Side-chain changes in a minibinder against a DUF5678 domain-containing protein

The target is a bacterial DUF5678 domain-containing protein.

Target sequence: MSKKELFEKNLVLTTEFSRYVLEHPEVAEQIPKDAVVVILPEYDQEIAGENLKVAEARREKNQPMILVRVKRLAPPRKSRLIRPIVEMVPA

Starting binder sequence: MSKKKEKRMKRVLDVLKALIKSMIDMFEYNYFEEGDKDNEEEFEQKIREIRRILPKLDSDDDDIEELEEKIDQFFDLLNYIAVLAARLLN

Structure prediction before any mutation:
């Protein structure tokens, strides 16, 4: 896996977990303020292994580590339009 | 609007900051520590600027409207990073 591909896939995971926390803000109460947060996709062990390796290498003394295990991603987002009206302008 | 909602949103902002920091750590570990001089200097500079700004988004005195605005700014930042990566990384 290229470094660019690894970064882009982690950007997707970061974005999706950020959205999840907004939708389920009670999850934030499980995460200490000073924690390193590591996202581990179970469906991609190469990404999960690299993320854990980096987190351990960059972890500060006594810093808690929170693991976010992700079994799968839902399909891409749906349209946000609610019952749009389609009209033709005759020629 | 309750103080419980404000406190919860402050914790959400803290989590968002931790997530961006973790992503930046991952980039720095994979790009900077290998000593690759072909890394894009502009992307590297932008990432370091983001790391400098993150602590300044302190939520201690924010009300709910300020917290919502900062959360919006974090999603704008994620999109900015995505655009930078698409343009600047090989």
């Amino acid at each position: 896996m290229s470094k660019k591909e690894l970064f882009e896939k982690n950007l997707v995971l970061t974005t999706e977990f950020s959205r999840y926390v907004l939708e389920h803000p009670e999850v934030a109460e499980q995460i200490p303020k000073d924690a390193v947060v590591v996202i581990l996709p179970e469906y991609d062990q190469e990404i999960a292994g690299e993320n854990l390796k980096v987190a351990e290498a960059r972890r500060e003394k006594n810093q808690p580590m929170i693991l976010v295990r992700v079994k799968r991603l839902a399909p891409p987002r749906k349209s946000r339009l609610i019952r749009p009206i389609v009209e033709m302008v005759p020629a | 609007m309750s103080k419980k909602k404000e406190k919860r949103m402050k914790r959400v902002l803290d989590v968002l900051k931790a997530l961006i920091k973790s992503m930046i750590d991952m980039f720095e570990y994979n790009y900077f520590e290998e000593g690759d001089k072909d890394n894009e200097e502009e992307f590297e500079q932008k990432i370091r600027e983001i790391r400098r700004i993150l602590p300044k988004l302190d939520s201690d005195d924010d009300d709910i409207e300020e917290l919502e605005e900062k959360i919006d700014q974090f999603f704008d930042l994620l999109n900015y990073i995505a655009v930078l990566a698409a343009r600047l990384l090989n």

All structures and outcomes described here are computed predictions, untested by experiment.

Trial 1. Phe75Thr changes a residue in helix 3 of the binder that lies against Ser18, Arg19 and Leu22 of the target. Relative to the starting design, the initial reference, the change is predicted to diminish binding and is discarded. Thr75 only grazes target Leu22, which suggests that threonine is too short to cover the helical surface spanned by the aromatic ring.

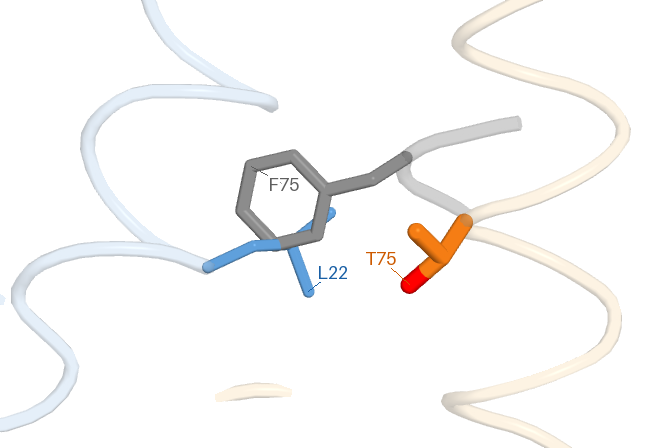
Phe75Thr near target Leu22, with the old binder overlaid on the new pose, the old side chain in gray, the new one in orange and the target in blue. These views use one predicted model apiece and draw its polar contacts as dashes; a bond that most other predictions lack is treated as absent in the text.

Trial 2. Val12Phe enlarges a side chain in binder helix 1 that touches target Val21 and Pro25. Predicted affinity decreases sharply, and the reference stands. Phe12 meets target Val21 and Leu22 but no longer Pro25, while binder Ile71 loses its own contact with Leu22. The ring is probably too bulky for this site and disturbs the neighboring packing.

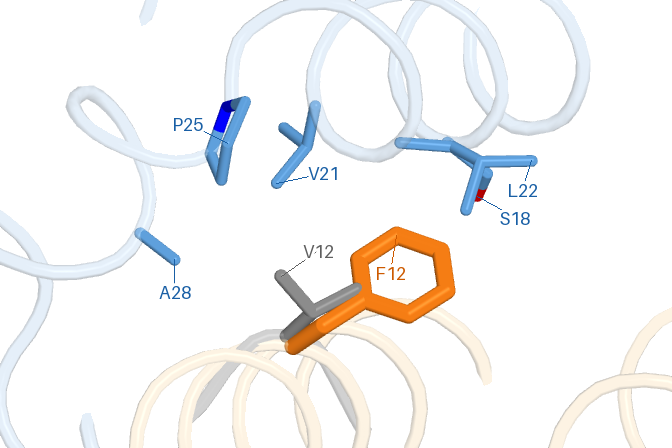
Val12Phe with target Ser18, Val21, Leu22, Pro25 and Ala28.

Trial 3. Glu34Arg reverses the charge of a helix 1 residue that forms a salt bridge with target Lys3. The change is predicted to be neutral and is not kept. Arg34 pairs instead with target Glu50, close to the like charge of Lys53. One ion pair appears to replace another without net benefit.

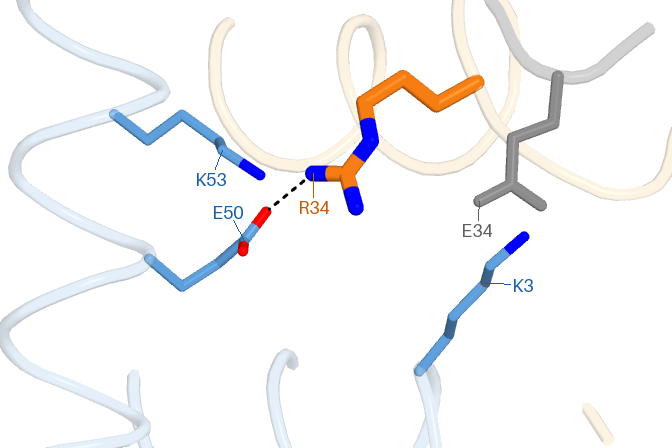
Glu34Arg with target Lys3, Glu50 and Lys53.

Trial 4. In helix 1, Arg11His replaces a residue that hydrogen-bonds to the target backbone at Ala28 and Ile31. Predicted affinity is essentially unchanged, so arginine stays. His11 preserves these bonds and rests against target Ala28 and Pro32, suggesting that either donor can satisfy this stretch of backbone.

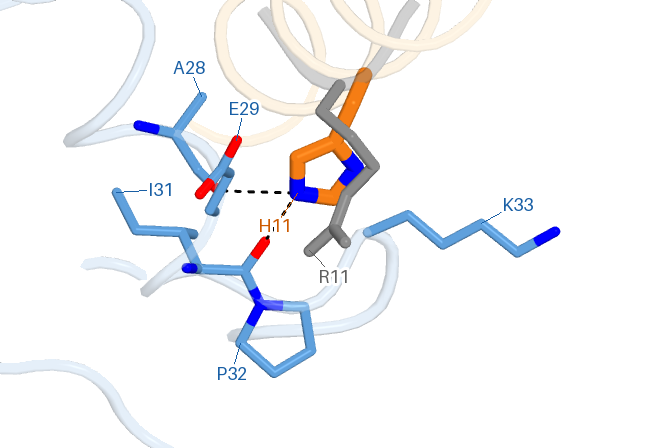
Arg11His with target Ala28, Glu29, Ile31, Pro32 and Lys33.

Trial 5. Val12Ile adds a carbon to the helix 1 side chain beside target Val21 and Pro25. The predicted effect is neutral, and valine is retained. Ile12 touches the same target residues. The site seems to accept a small aliphatic extension, although it accommodates phenylalanine poorly.

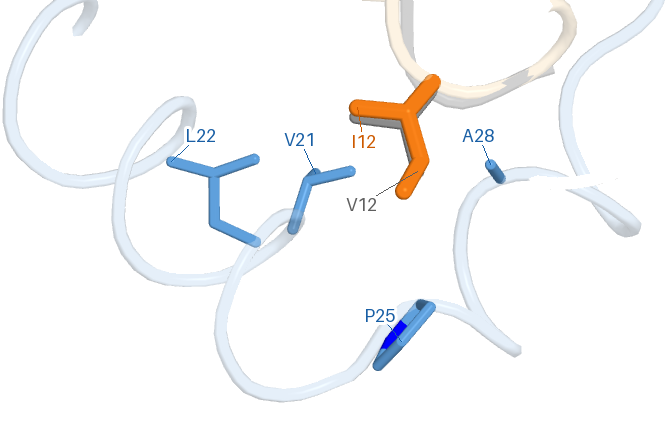
Val12Ile with target Val21, Leu22, Pro25 and Ala28.

Trial 6. Ile81Glu places a charge in binder helix 3, where isoleucine contacts target Phe7. This is predicted to be deleterious and is not carried forward. Glu81 finds no stable partner on the target, and binder Ala82 and Ala85 lose contact with target Leu11 and Phe7, respectively. A carboxylate is costly to bury beside nonpolar groups, which probably loosens this end of the helix from the target.

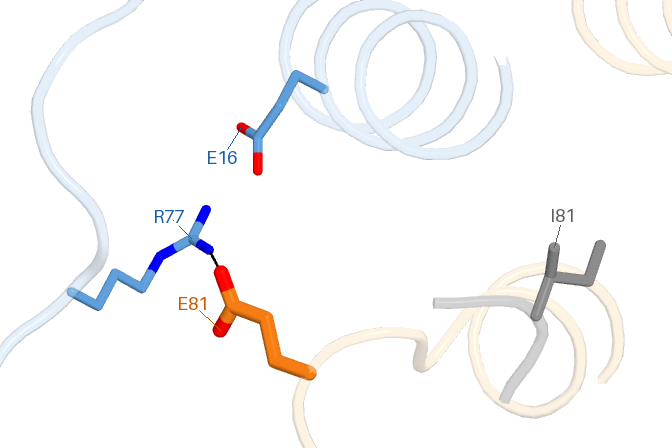
Ile81Glu with target Glu16 and Arg77, the old binder overlaid on the new pose.

Trial 7. Val15Ala shortens a helix 1 side chain that sits against target Ala28 and Ile31. The change is predicted to boost binding, and this design becomes the reference. Ala15 keeps the same partners, while binder Leu16, Leu19 and Ser22 gain packing against target Val21, Thr14 and Val37, respectively. Some contacts lapse, including the salt bridge from binder Glu28 to target Arg58. The smaller residue may let the helix settle closer, and alanine's greater helix propensity may also contribute.

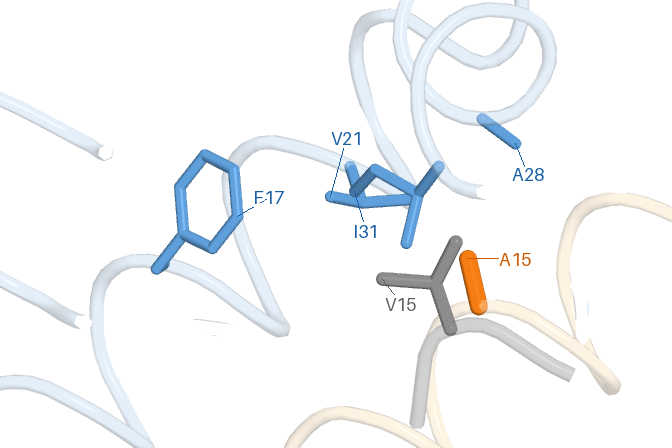
Val15Ala with target Phe17, Val21, Ala28 and Ile31.

Trial 8. Met23Phe introduces a ring where helix 1 meets target Phe7, Leu11 and Thr14. Predicted affinity holds level, leaving the reference as it is. Phe23 keeps those partners and reaches target Asn10, but binder Leu19 loses target Ile39. This largely nonpolar patch appears to be served about equally by either large hydrophobic residue.

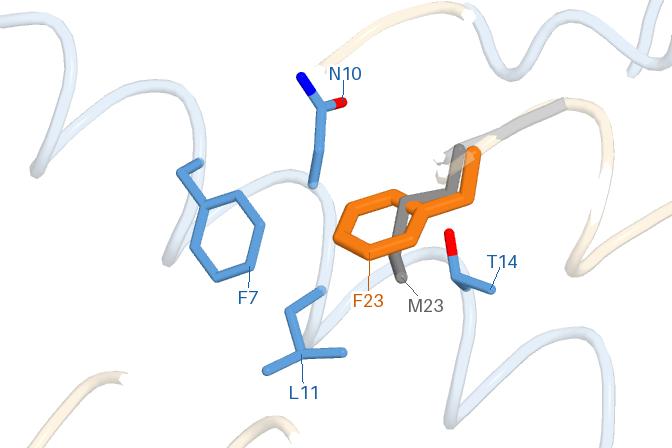
Met23Phe with target Phe7, Asn10, Leu11 and Thr14.

Trial 9. Asp25Lys inverts the charge of a helix 1 residue that lies along target Arg58 and forms a salt bridge with it. The change is predicted to be neutral and is set aside. Lys25 still touches Arg58, and now forms a salt bridge with target Glu60 and a hydrogen bond with Gln63. These new polar partners plausibly compensate for the lost pairing.

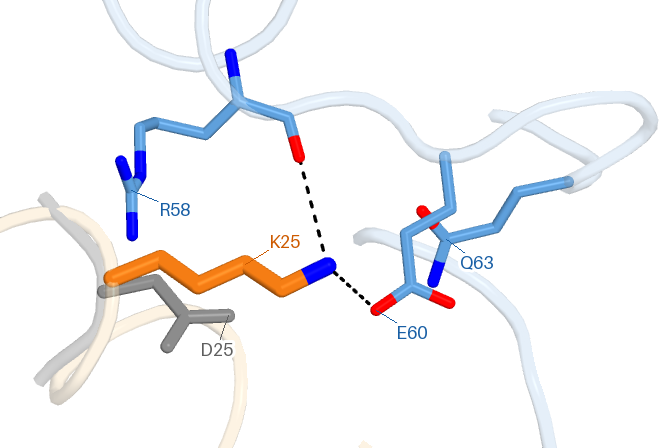
Asp25Lys with target Arg58, Glu60 and Gln63.

Trial 10. Leu19His alters a helix 1 residue surrounded by target Thr14, Phe17, Ser18, Val37 and Ile39. Predicted affinity decreases, so leucine remains. His19 hydrogen-bonds to Ser18 and retains the other partners except Ile39. The likely cost is burial of a polar ring in a mostly hydrophobic site between the target's helix and strand, which the hydrogen bond does not repay.

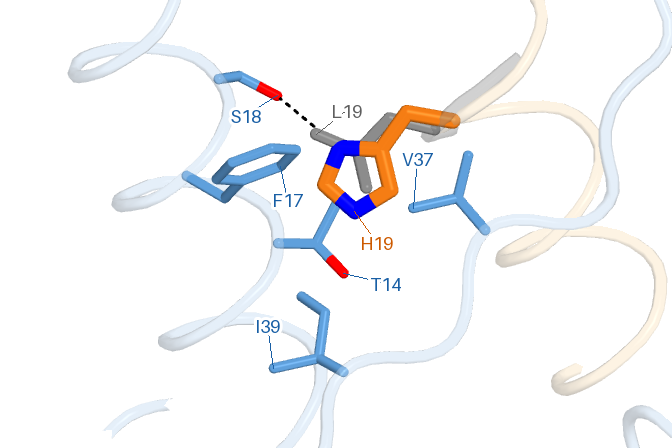
Leu19His with target Thr14, Phe17, Ser18, Val37 and Ile39.

Trial 11. Asn30Tyr changes a residue late in helix 1 that touches target Lys3 and hydrogen-bonds to it through the binder backbone. Predicted affinity increases, and the new reference carries both Val15Ala and Asn30Tyr. Tyr30 gives up the hydrogen bond but lies against target Lys3, Leu6, Phe7, Glu50 and Val54. Nearby, binder Met23 gains target Asn10 and binder Met26 gains target Phe7. The ring probably helps by filling space between two target helices that asparagine leaves open.

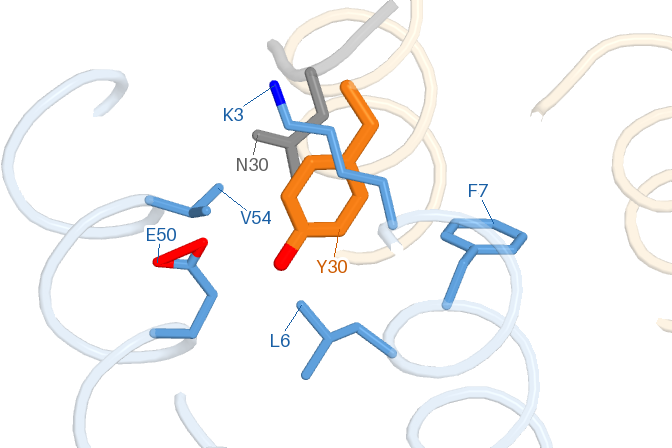
Asn30Tyr with target Lys3, Leu6, Phe7, Glu50 and Val54.

Trial 12. Gln73Gly removes a helix 3 side chain that has no persistent contact with the target. Binding is predicted to be unaffected, and the change is not adopted. Gly73 likewise lacks a target partner. Glycine generally destabilizes helices, but no such cost is evident in this prediction.

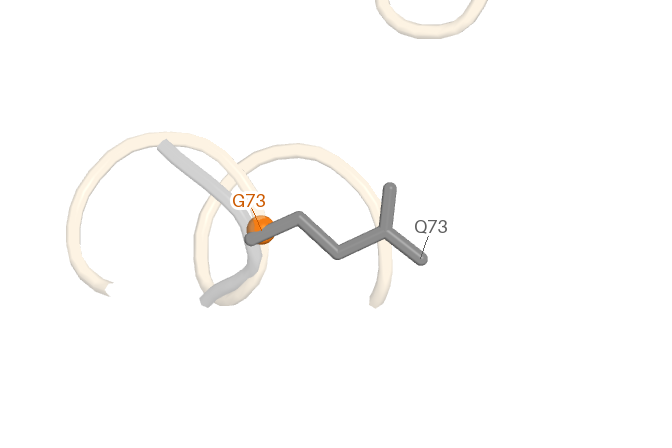
Gln73Gly, with no target residue near enough to show.

Trial 13. Asp25Asn removes the charge from the helix 1 residue paired with target Arg58. The predicted outcome is neutral, and the reference keeps aspartate. Asn25 stays against Arg58, with a hydrogen bond in place of the salt bridge. Together with Asp25Lys, this suggests that the position needs no particular charge when a polar partner is within reach.

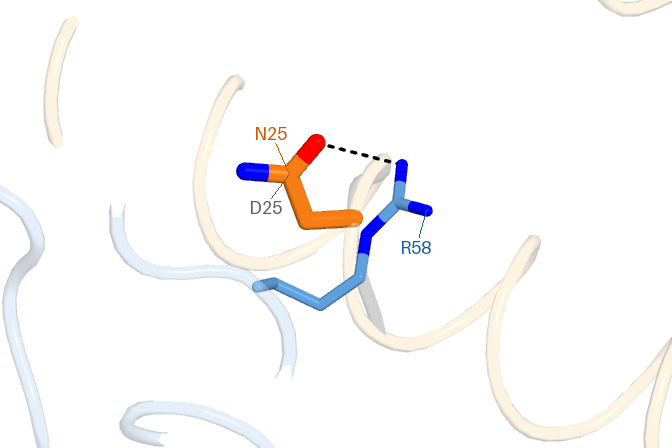
Asp25Asn with target Arg58.

Trial 14. Glu34Asp shortens an acidic helix 1 residue, which in the current reference touches target Lys3 without a salt bridge. Predicted affinity stays about the same, and the change is dropped. Asp34 also touches Lys3, so side-chain length seems to matter little here.

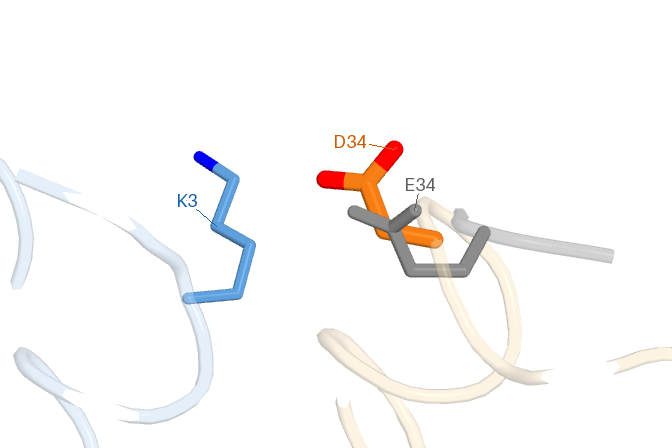
Glu34Asp with target Lys3.

Trial 15. Glu34Leu substitutes a hydrophobic residue for the same glutamate beside target Lys3. This is predicted to neither boost nor diminish binding, and the reference is retained. Leu34 makes no lasting target contact, while binder Glu33 now touches Lys3. Since arginine, aspartate and leucine are all tolerated, binder position 34 probably contributes little.

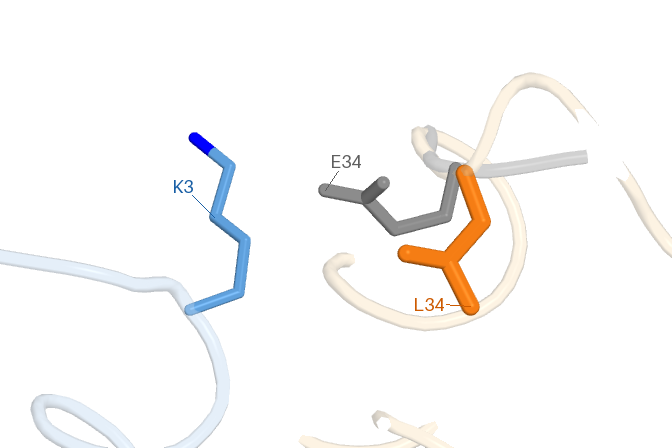
Glu34Leu with target Lys3.

Trial 16. Met26Asn puts a shorter, polar side chain where helix 1 contacts target Phe7, Asn10 and Val54. The change is predicted to diminish binding and is rejected. Asn26 keeps only Val54, and binder Tyr30 also loses target Phe7. Although binder Leu16 and Leu19 gain contacts, these apparently cannot replace the long nonpolar chain of methionine, which may both cover Phe7 and support the adjacent tyrosine.

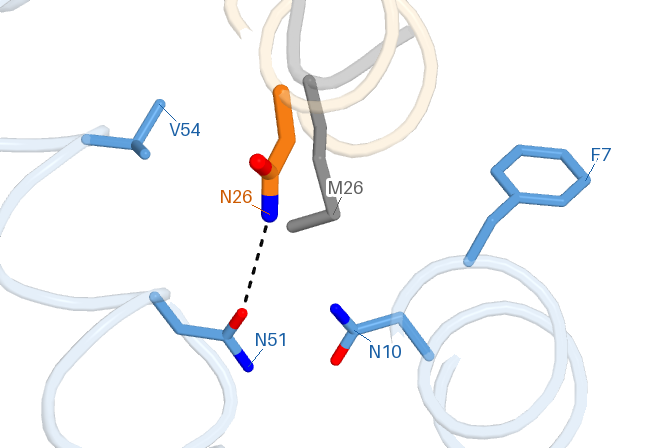
Met26Asn with target Phe7, Asn10, Asn51 and Val54.

Trial 17. Asp14Asn converts an acid to an amide in helix 1, next to target Lys33. No appreciable shift in affinity is predicted, so aspartate stays. Asn14 maintains the contact. The aspartate forms no salt bridge with this lysine in the model, which may explain why its charge is dispensable.

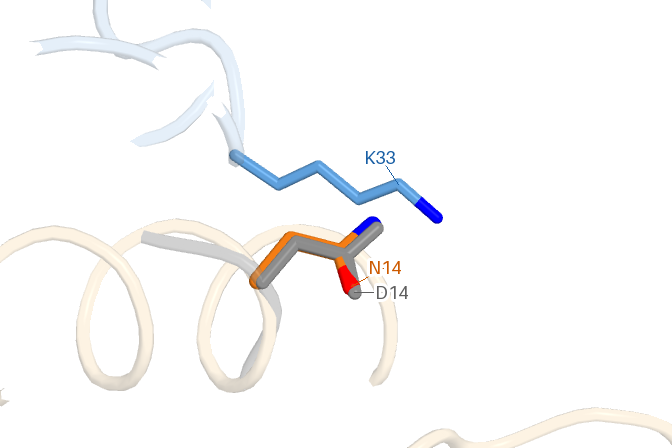
Asp14Asn with target Lys33.

Trial 18. Pro55Ala replaces a proline in binder helix 2 that makes no consistent contact with the target. The change is predicted to be neutral and is not kept. Ala55 also stays out of the interface, so any local effect on the backbone probably matters little to the binding surface.

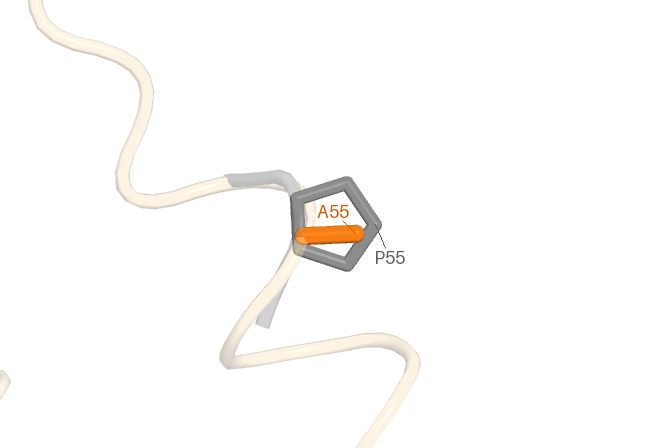
Pro55Ala, with no target residue near enough to show.

The best design overall is the reference established in trial 11, which carries Val15Ala and Asn30Tyr. Its predicted binding is far better than that of the starting design, and its interface is modelled with confidence.

Final binder sequence: MSKKKEKRMKRVLDALKALIKSMIDMFEYYYFEEGDKDNEEEFEQKIREIRRILPKLDSDDDDIEELEEKIDQFFDLLNYIAVLAARLLN

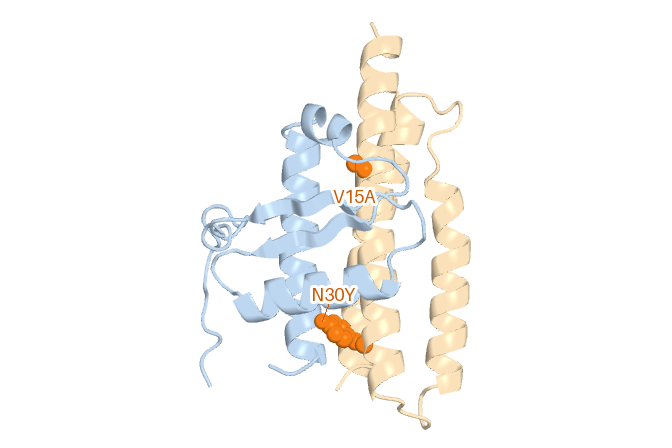
The final complex, with the target in pale blue, the binder in pale orange, and the side chains from Val15Ala and Asn30Tyr as orange spheres.

Taken together, the predictions favor a binder that presents a closely fitted hydrophobic face along helices 1 and 3. Around target Phe7, they favor an aromatic residue such as tyrosine at binder position 30, a long nonpolar chain at 26, methionine or phenylalanine at 23, and a hydrophobic residue at 81. Further along the interface, binder Leu19 suits the site lined by target Phe17 and Val37, and binder Phe75 covers target Ser18, Arg19 and Leu22. Where helix 1 passes target Val21, Pro25, Ala28 and Ile31, modest size is preferred: valine or isoleucine at binder position 12 and alanine at 15.

The changes to avoid, on these predictions, are a bulky ring at binder position 12 and polar or charged replacements at 19, 26, 75 and 81, even where a new hydrogen bond forms. The polar contacts at binder positions 11, 14, 25 and 34 tolerate every replacement tried without benefiting from any, as do positions 55 and 73 outside the interface. Predicted affinity for this target thus appears to depend more on the size and fit of nonpolar side chains than on any individual salt bridge tested.